Designing a nanobody against a stress-response A/B barrel protein

The target is a stress-response A/B barrel domain-containing protein from Selenastraceae: MAAHVQHVVVIKFQEHTSDDQIAAFFADALEMTKHIPGITKFVHGPNCSPEGLTGDFTHAFIMSFESAAARDGYLPHDKHEEFKAKWLPSVEKIFVIDI

The starting nanobody, numbered sequentially rather than by an antibody scheme, is: QVQLVESGGGLVQAGGSLRLSCAASRRLTSNNVIAWFRQAPGKEREFVAKIDWADGRTTYGDSVKGRFTISRDKGKNTVYLQMDSLKPEDTAVYYCAAFNMRDGGFVIRITAYWGQGTQVTVSS

This is the structural model for those sequences.
Amino acid sequence: MAAHVQHVVVIKFQEHTSDDQIAAFFADALEMTKHIPGITKFVHGPNCSPEGLTGDFTHAFIMSFESAAARDGYLPHDKHEEFKAKWLPSVEKIFVIDI
Amino acid sequence: QVQLVESGGGLVQAGGSLRLSCAASRRLTSNNVIAWFRQAPGKEREFVAKIDWADGRTTYGDSVKGRFTISRDKGKNTVYLQMDSLKPEDTAVYYCAAFNMRDGGFVIRITAYWGQGTQVTVSS
């Protein structure tokens, strides 16, 4: 019945964001997933594509939801808003697609 | 470009209150998110509170929920942080930041503008 949703976020961090801060970003994102219902999988990593087709984006994550309703509940969730607010200074640009 | 000027910092005893102001040099728009961050000596910068300029939606860091209130006055192009029930651990330099969230096609670009900071010292 419920269709799965893959929430794909492609990221470029600010030049001043250190490797340690990038690791902390993804650790915080993983911790956030433990407090939000309906998230079934979280994968992340640096771009390893050799094709030269990613522009200057450097990292991505994929957050899997059991349903669109779960994704819709995640978007305004207080823990998600806190995460976004904390990391706004560290991110230069993002691209988001849900499938 | 936007410049931000913080004011209202100072020395206050524990349990007291302060109100910080952040005045923007040009009119803020619906694309703006305004936030307060703080940094104590030897510690990482900590998120305090944010407000979405368009609809006024607020978000707070866990350490300040129930004690701090962020608000905006669109007419004065100013954001406020009311700090109540202050504790010594609230001692920090408080920074106002404005983030402009622009749609550059299908990519969201985030540009940050920072104030110079205002010192808040809470004595026991």
């Amino acid at each position: 019945m419920a269709a799965h949703v893959q929430h794909v976020v492609v990221i470029k961090f600010q030049e001043h964001t250190s490797d340690d801060q990038i690791a902390a970003f993804f650790a915080d994102a993983l911790e956030m997933t433990k407090h939000i219902p309906g998230i079934t999988k979280f994968v992340h990593g640096p771009n390893c594509s050799p094709e030269g087709l990613t522009g200057d984006f450097t990292h991505a994550f994929i957050m899997s939801f059991e349903s669109a309703a779960a994704r819709d509940g995640y978007l305004p969730h207080d823990k998600h808003e806190e995460f976004k607010a904390k990391w706004l200074p560290s991110v230069e640009k993002i691209f988001v697609i849900d499938i | 470009q936007v410049q931000l000027v913080e004011s209202g910092g100072g020395l206050v005893q524990a349990g007291g209150s302060l109100r910080l102001s952040c005045a923007a040099s040009r009119r803020l728009t619906s694309n703006n998110v305004i936030a307060w961050f703080r940094q104590a000596p030897g510690k990482e910068r900590e998120f305090v509170a944010k407000i979405d300029w368009a609809d006024g939606r607020t978000t707070y860091g866990d350490s300040v929920k129930g004690r701090f209130t962020i608000s905006r006055d669109k007419g004065k192009n100013t954001v406020y942080l009311q700090m109540d029930s202050l504790k010594p651990e609230d001692t920090a330099v408080y920074y106002c930041a404005a983030f402009n969230m622009r749609d550059g096609g299908f990519v969201i670009r985030i540009t940050a503008y920072w104030g110079q900071g205002t010192q808040v010292t809470v004595s026991s």

Nothing here is measured: every structure and outcome comes from a computer prediction.

What happens when the nanobody's CDR2 takes the change lysine 50 to arginine? This candidate scores below the starting design, which remains the current lead. Arg50 keeps the salt bridge to target Glu81 and the contact with Ala85. However, the binder's Arg57 loses its hydrogen bond to target Pro76 and its packing against Pro76 and Glu81, though these losses need not be the cause.

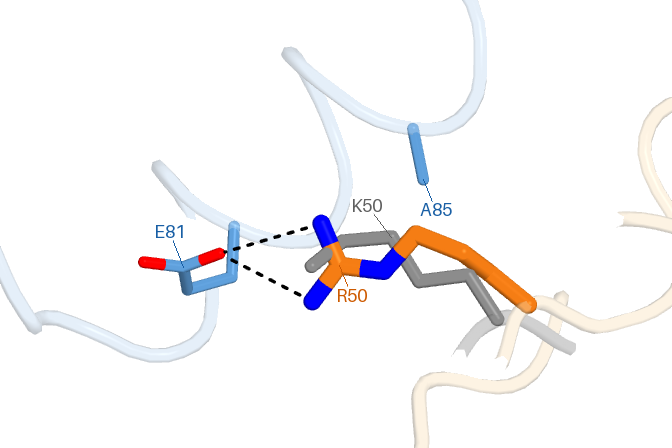
Lysine 50 to arginine, with the old side chain in gray, the new one in orange, and target Glu81 and Ala85 in blue. In every panel, a dashed line is a polar contact in that particular model; the text goes by what most predictions agree on, which may be fewer bonds.

How does methionine 101 to leucine, in CDR3, fare? It scores about level with the current lead and is not kept. Met101 rests against target Leu88, while the shorter leucine only grazes it, suggesting that this contact contributes little.

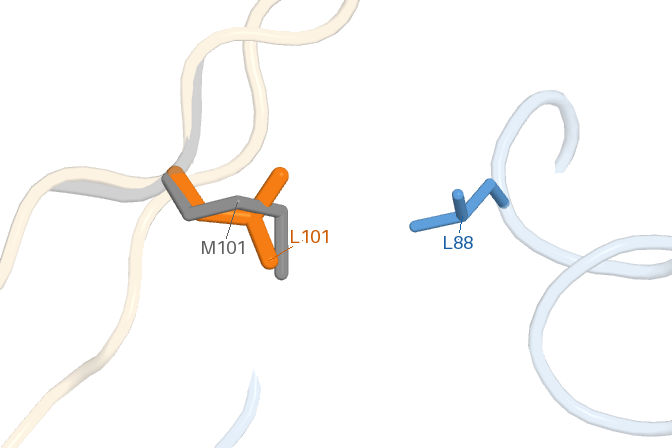
Methionine 101 to leucine, beside target Leu88.

What about two CDR3 changes together, asparagine 100 to isoleucine and valine 107 to isoleucine? Predicted binding is essentially unchanged, and the pair is set aside. Neither residue at position 100 makes a lasting contact with the target, and Ile107 lies against target Phe57 and Lys93 just as valine does.

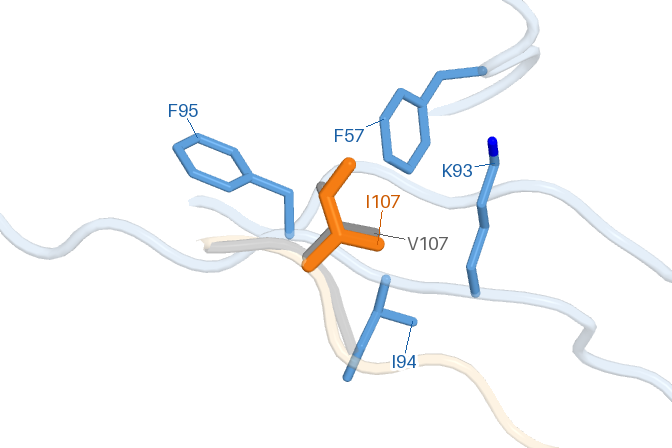
Valine 107 to isoleucine, with target Phe57, Lys93, Ile94 and Phe95.

Does changing arginine 109 to histidine in CDR3 matter? The candidate scores much the same, so arginine stays. Arg109 touches target Lys93, bringing like charges together, whereas histidine only brushes Glu92 and Lys93. Relief from repulsion may offset the lost packing.

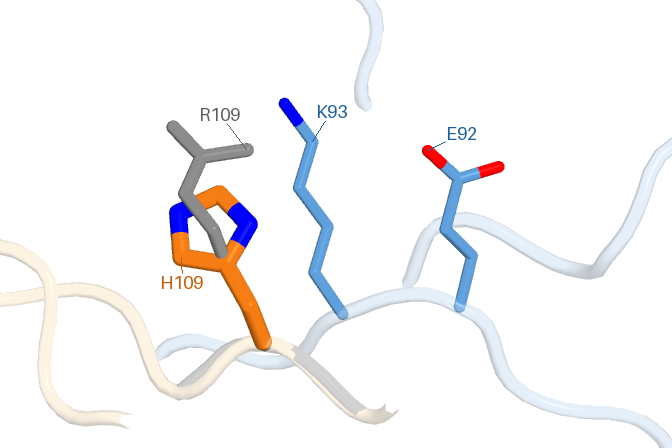
Arginine 109 to histidine, near target Glu92 and Lys93.

What follows from threonine 59 to serine in CDR2 with isoleucine 110 to tyrosine in CDR3? The pair is predicted to bind far more weakly and is dropped. In the current lead, Thr59 meets target Glu81 and Glu82, while Ile110 nestles against target Leu88 and Val91 and shares a backbone hydrogen bond with Glu92. The candidate cannot be placed reliably on the target. Tyrosine may be too bulky here, but either change could be responsible.

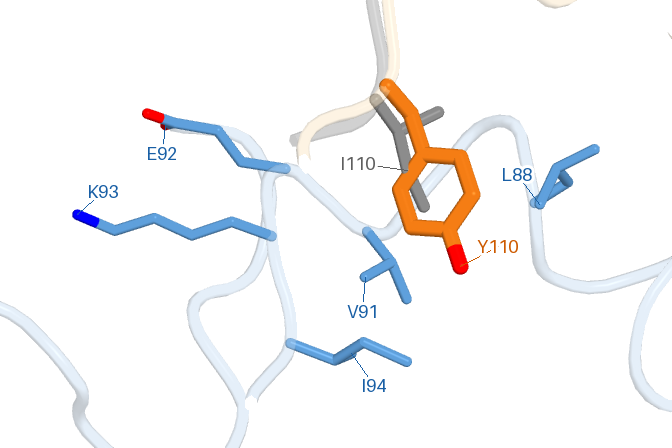
Isoleucine 110 to tyrosine, with target Leu88 and Val91 through Ile94.

How does lysine 50 to leucine do alongside valine 107 to isoleucine? This candidate is predicted to bind more tightly, and it becomes the current lead with both changes. Leu50 gives up the salt bridge to target Glu81 but still touches Ala85, and Ile107 keeps valine's partners. A nonpolar side chain may suit the alanine's methyl group better than a charged one, although neither change is tested alone. The binder's Arg57 loses the same contacts as it does with Arg50, so that loss cannot explain the opposite outcomes.

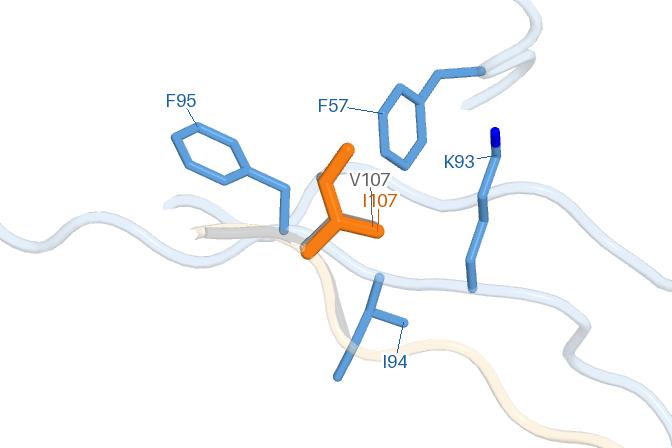
Valine 107 to isoleucine, among target Phe57, Lys93, Ile94 and Phe95.

What if arginine 57 to tyrosine in CDR2 is paired with isoleucine 110 to arginine? The result scores far below the current lead and is discarded. No dependable binding arrangement emerges. Tyrosine cannot form Arg57's salt bridge to target Glu81, and Arg110 would bring a charge to the target's nonpolar Leu88 and Val91. Either could be costly.

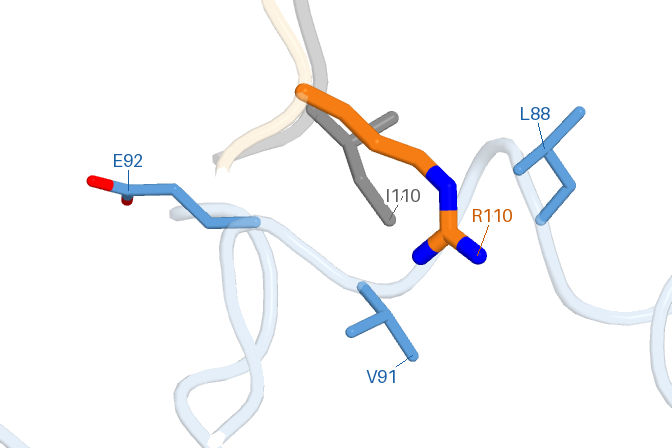
Isoleucine 110 to arginine, with target Leu88, Val91 and Glu92.

And if arginine 57 to tyrosine comes with phenylalanine 99 to leucine in CDR3? This candidate is also predicted to bind far more weakly, with its position on the target uncertain, and is not kept. Phe99 lays its ring against Leu88 and Pro89 on a target helix. Leucine may cover them less well, but its effect cannot be separated from the loss of Arg57.

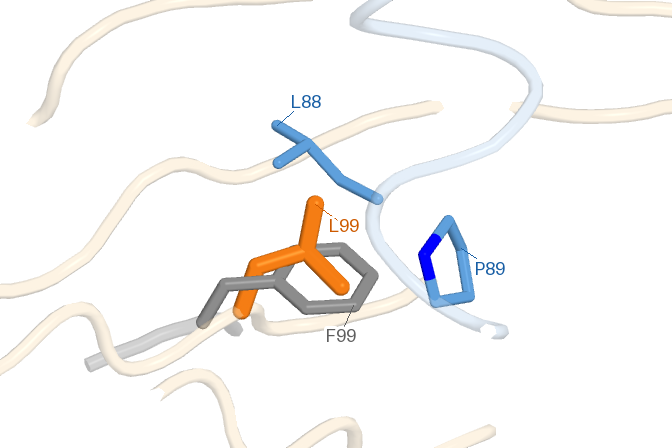
Phenylalanine 99 to leucine, beside target Leu88 and Pro89.

What does isoleucine 108 to leucine do in CDR3? It scores on a par with the current lead, which keeps its isoleucine. Both residues press against Ile94 on a target strand and hydrogen bond to it backbone to backbone. Either hydrophobic shape seems adequate for this pairing.

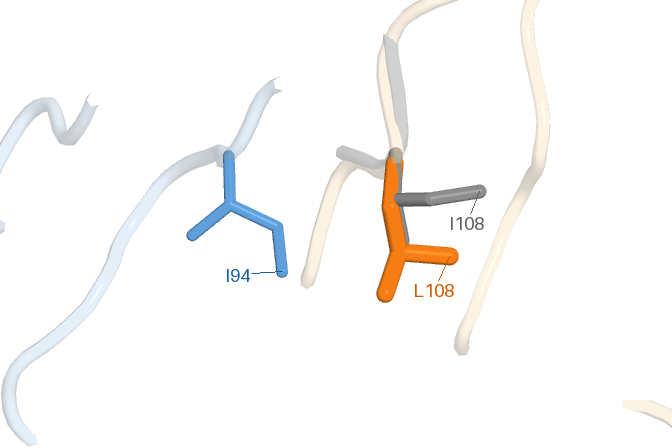
Isoleucine 108 to leucine, beside target Ile94.

How do phenylalanine 106 to glutamine and isoleucine 110 to tyrosine work together in CDR3? They score far below the current lead, and neither is retained. Gln106 preserves the contact with target Phe95 and adds a backbone hydrogen bond to Val96. Tyr110 keeps isoleucine's partners and reaches target Ile94, while the binder's Ile107 gains target Phe95. These contacts do not explain the drop, a reminder that a busier interface need not score higher.

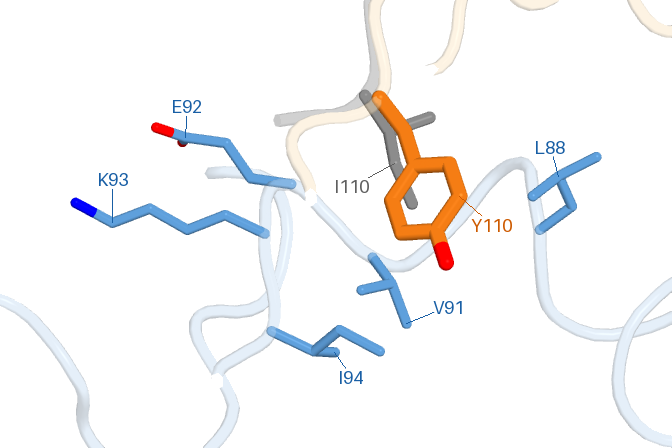
Isoleucine 110 to tyrosine, near target Leu88 and Val91 through Ile94.

What comes of leucine 50 to tyrosine with isoleucine 110 to lysine? The candidate is predicted to bind much more weakly, and the current lead stands. The model finds no convincing way to seat it. A large ring may crowd target Ala85, or lysine's charge may be unwelcome beside target Leu88 and Val91.

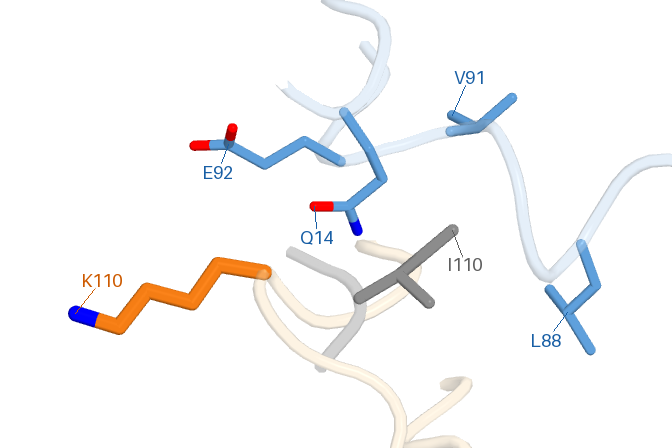
Isoleucine 110 to lysine, laid onto the earlier design's pose, with target Gln14, Leu88, Val91 and Glu92.

What is the effect of phenylalanine 99 to tyrosine on its own? It scores far below the current lead, so phenylalanine stays. The only addition is a hydroxyl on the ring that meets target Leu88 and Pro89, yet the complex can no longer be modelled with confidence. This spot probably has little tolerance for extra length or polarity.

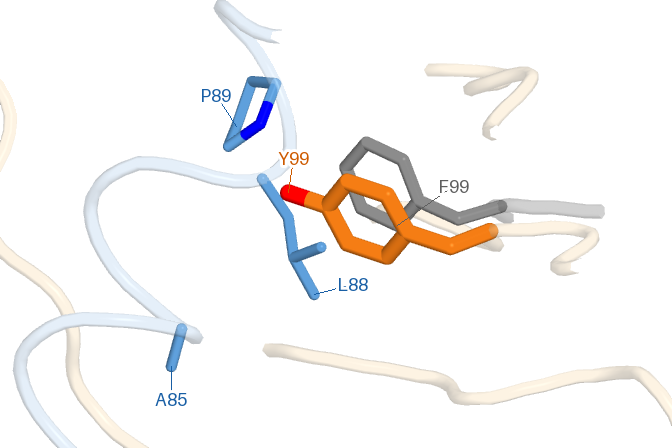
Phenylalanine 99 to tyrosine, with target Ala85, Leu88 and Pro89.

What is the effect of phenylalanine 106 to glycine? This candidate is predicted to bind far more tightly and becomes the current lead. Phe106 leans on target Phe95, whereas glycine only skims Ile94 and Phe95, and the binder's Ile107 now settles against Phe95. That new contact also appears in the candidate carrying Gln106, so it is no guarantee of improvement. Glycine's small size and backbone freedom may let the loop fit the target strand more comfortably.

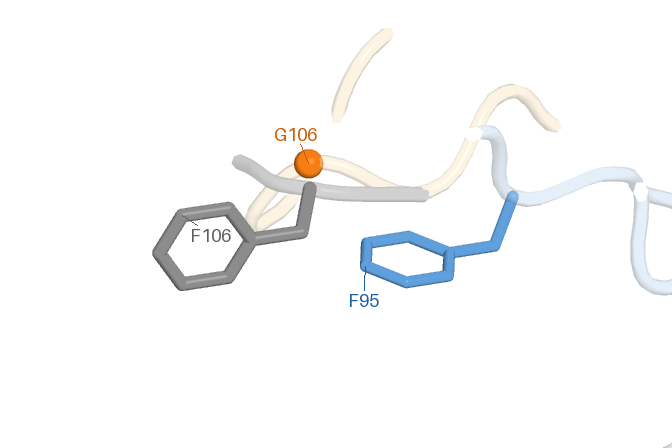
Phenylalanine 106 to glycine, beside target Phe95.

How does phenylalanine 99 to glycine fare with isoleucine 110 to threonine? The pair scores far below the current lead and is dropped, with no trustworthy placement on the target. Glycine removes the ring covering target Leu88 and Pro89. Threonine offers less nonpolar surface than Ile110, which in the current lead touches target Leu88 and Val91 and hydrogen bonds through its backbone to Gln14 and Glu92. Thinner hydrophobic packing at either position is a plausible cause.

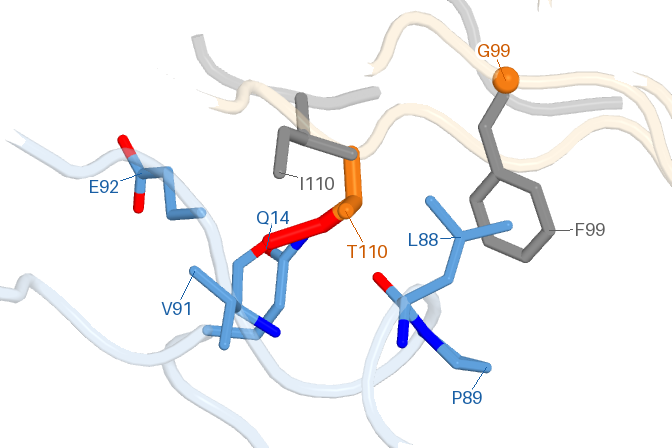
Isoleucine 110 to threonine and phenylalanine 99 to glycine, with target Gln14, Leu88, Pro89, Val91 and Glu92.

What happens on changing glycine 106 to aspartate? The candidate is predicted to bind far more weakly, so glycine stays. Asp106 makes only glancing contact with target Phe95, and the binder's Ile107 loses its hold on that ring. This fits the idea that the loop sits best without a side chain at 106, though the added charge may matter too.

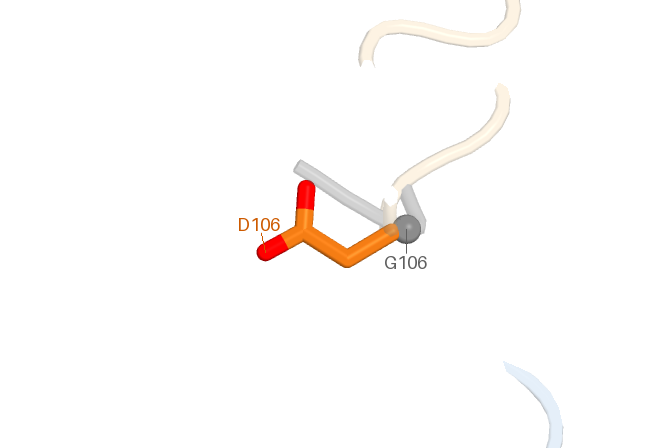
Glycine 106 to aspartate, with no target residue close enough to be drawn.

Where does phenylalanine 99 to tyrosine with isoleucine 108 to threonine land? It scores far below the current lead and is not kept. Tyr99 does reach target Leu88 and Pro89 this time, but the binder's framework Arg45 loses contact with Pro89. Thr108 retains the backbone hydrogen bond to target Ile94 without packing against it. Since Tyr99 alone is damaging in an earlier lead, threonine's share is unclear.

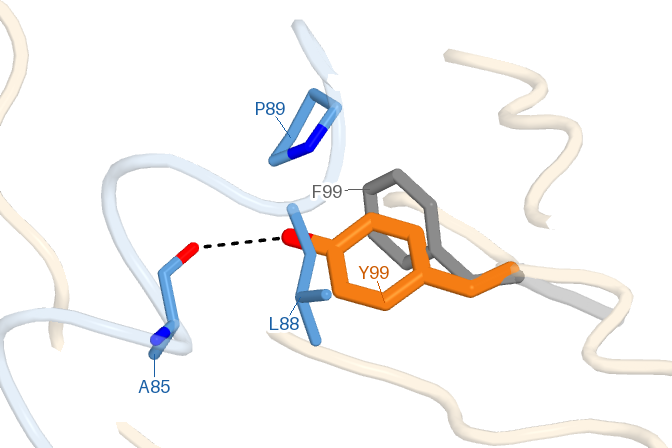
Phenylalanine 99 to tyrosine, near target Ala85, Leu88 and Pro89.

The best design overall carries lysine 50 to leucine, phenylalanine 106 to glycine and valine 107 to isoleucine. It scores far above the starting nanobody, and its interface is predicted with confidence.

Its sequence is: QVQLVESGGGLVQAGGSLRLSCAASRRLTSNNVIAWFRQAPGKEREFVALIDWADGRTTYGDSVKGRFTISRDKGKNTVYLQMDSLKPEDTAVYYCAAFNMRDGGGIIRITAYWGQGTQVTVSS

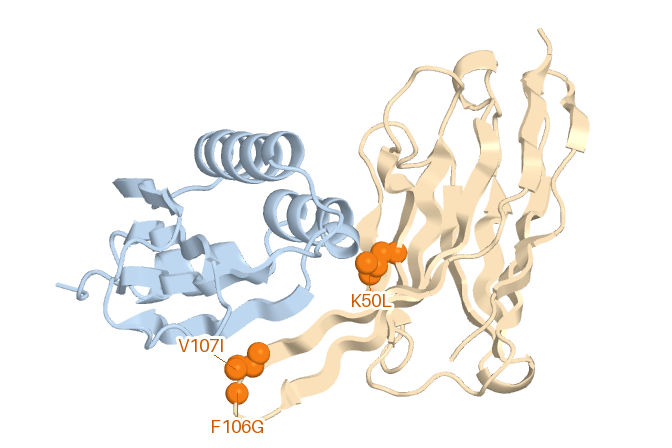
The whole final complex, with the target in pale blue, the binder in pale orange and the side chains that differ from the start as orange spheres.

The predictions favor a binder that covers the target's helical Ala85, Leu88 and Pro89 with nonpolar side chains. On the binder, that means phenylalanine at 99, probably leucine at 50, and isoleucine at 110, although Ile110 is only ever replaced alongside another change. Framework Phe37, Arg45, Phe47 and Trp114, all left untested, add to the packing on this helix. The binder's Arg57, Asp62 and Lys65 form modelled salt bridges with target Glu81, Lys79 and Glu82, respectively.

Along the target strand, the predictions favor backbone pairing from binder positions 108 and 110 to Ile94 and Glu92, with isoleucine or leucine at 108, a branched hydrophobic residue at 107 and glycine at 106. Positions 101 and 109 appear more forgiving. The choices to avoid are arginine at 50, tyrosine at 99, and aspartate or phenylalanine at 106. With less certainty, so are smaller residues at 99, tyrosine at 57, and charged, polar or bulky ones at 110.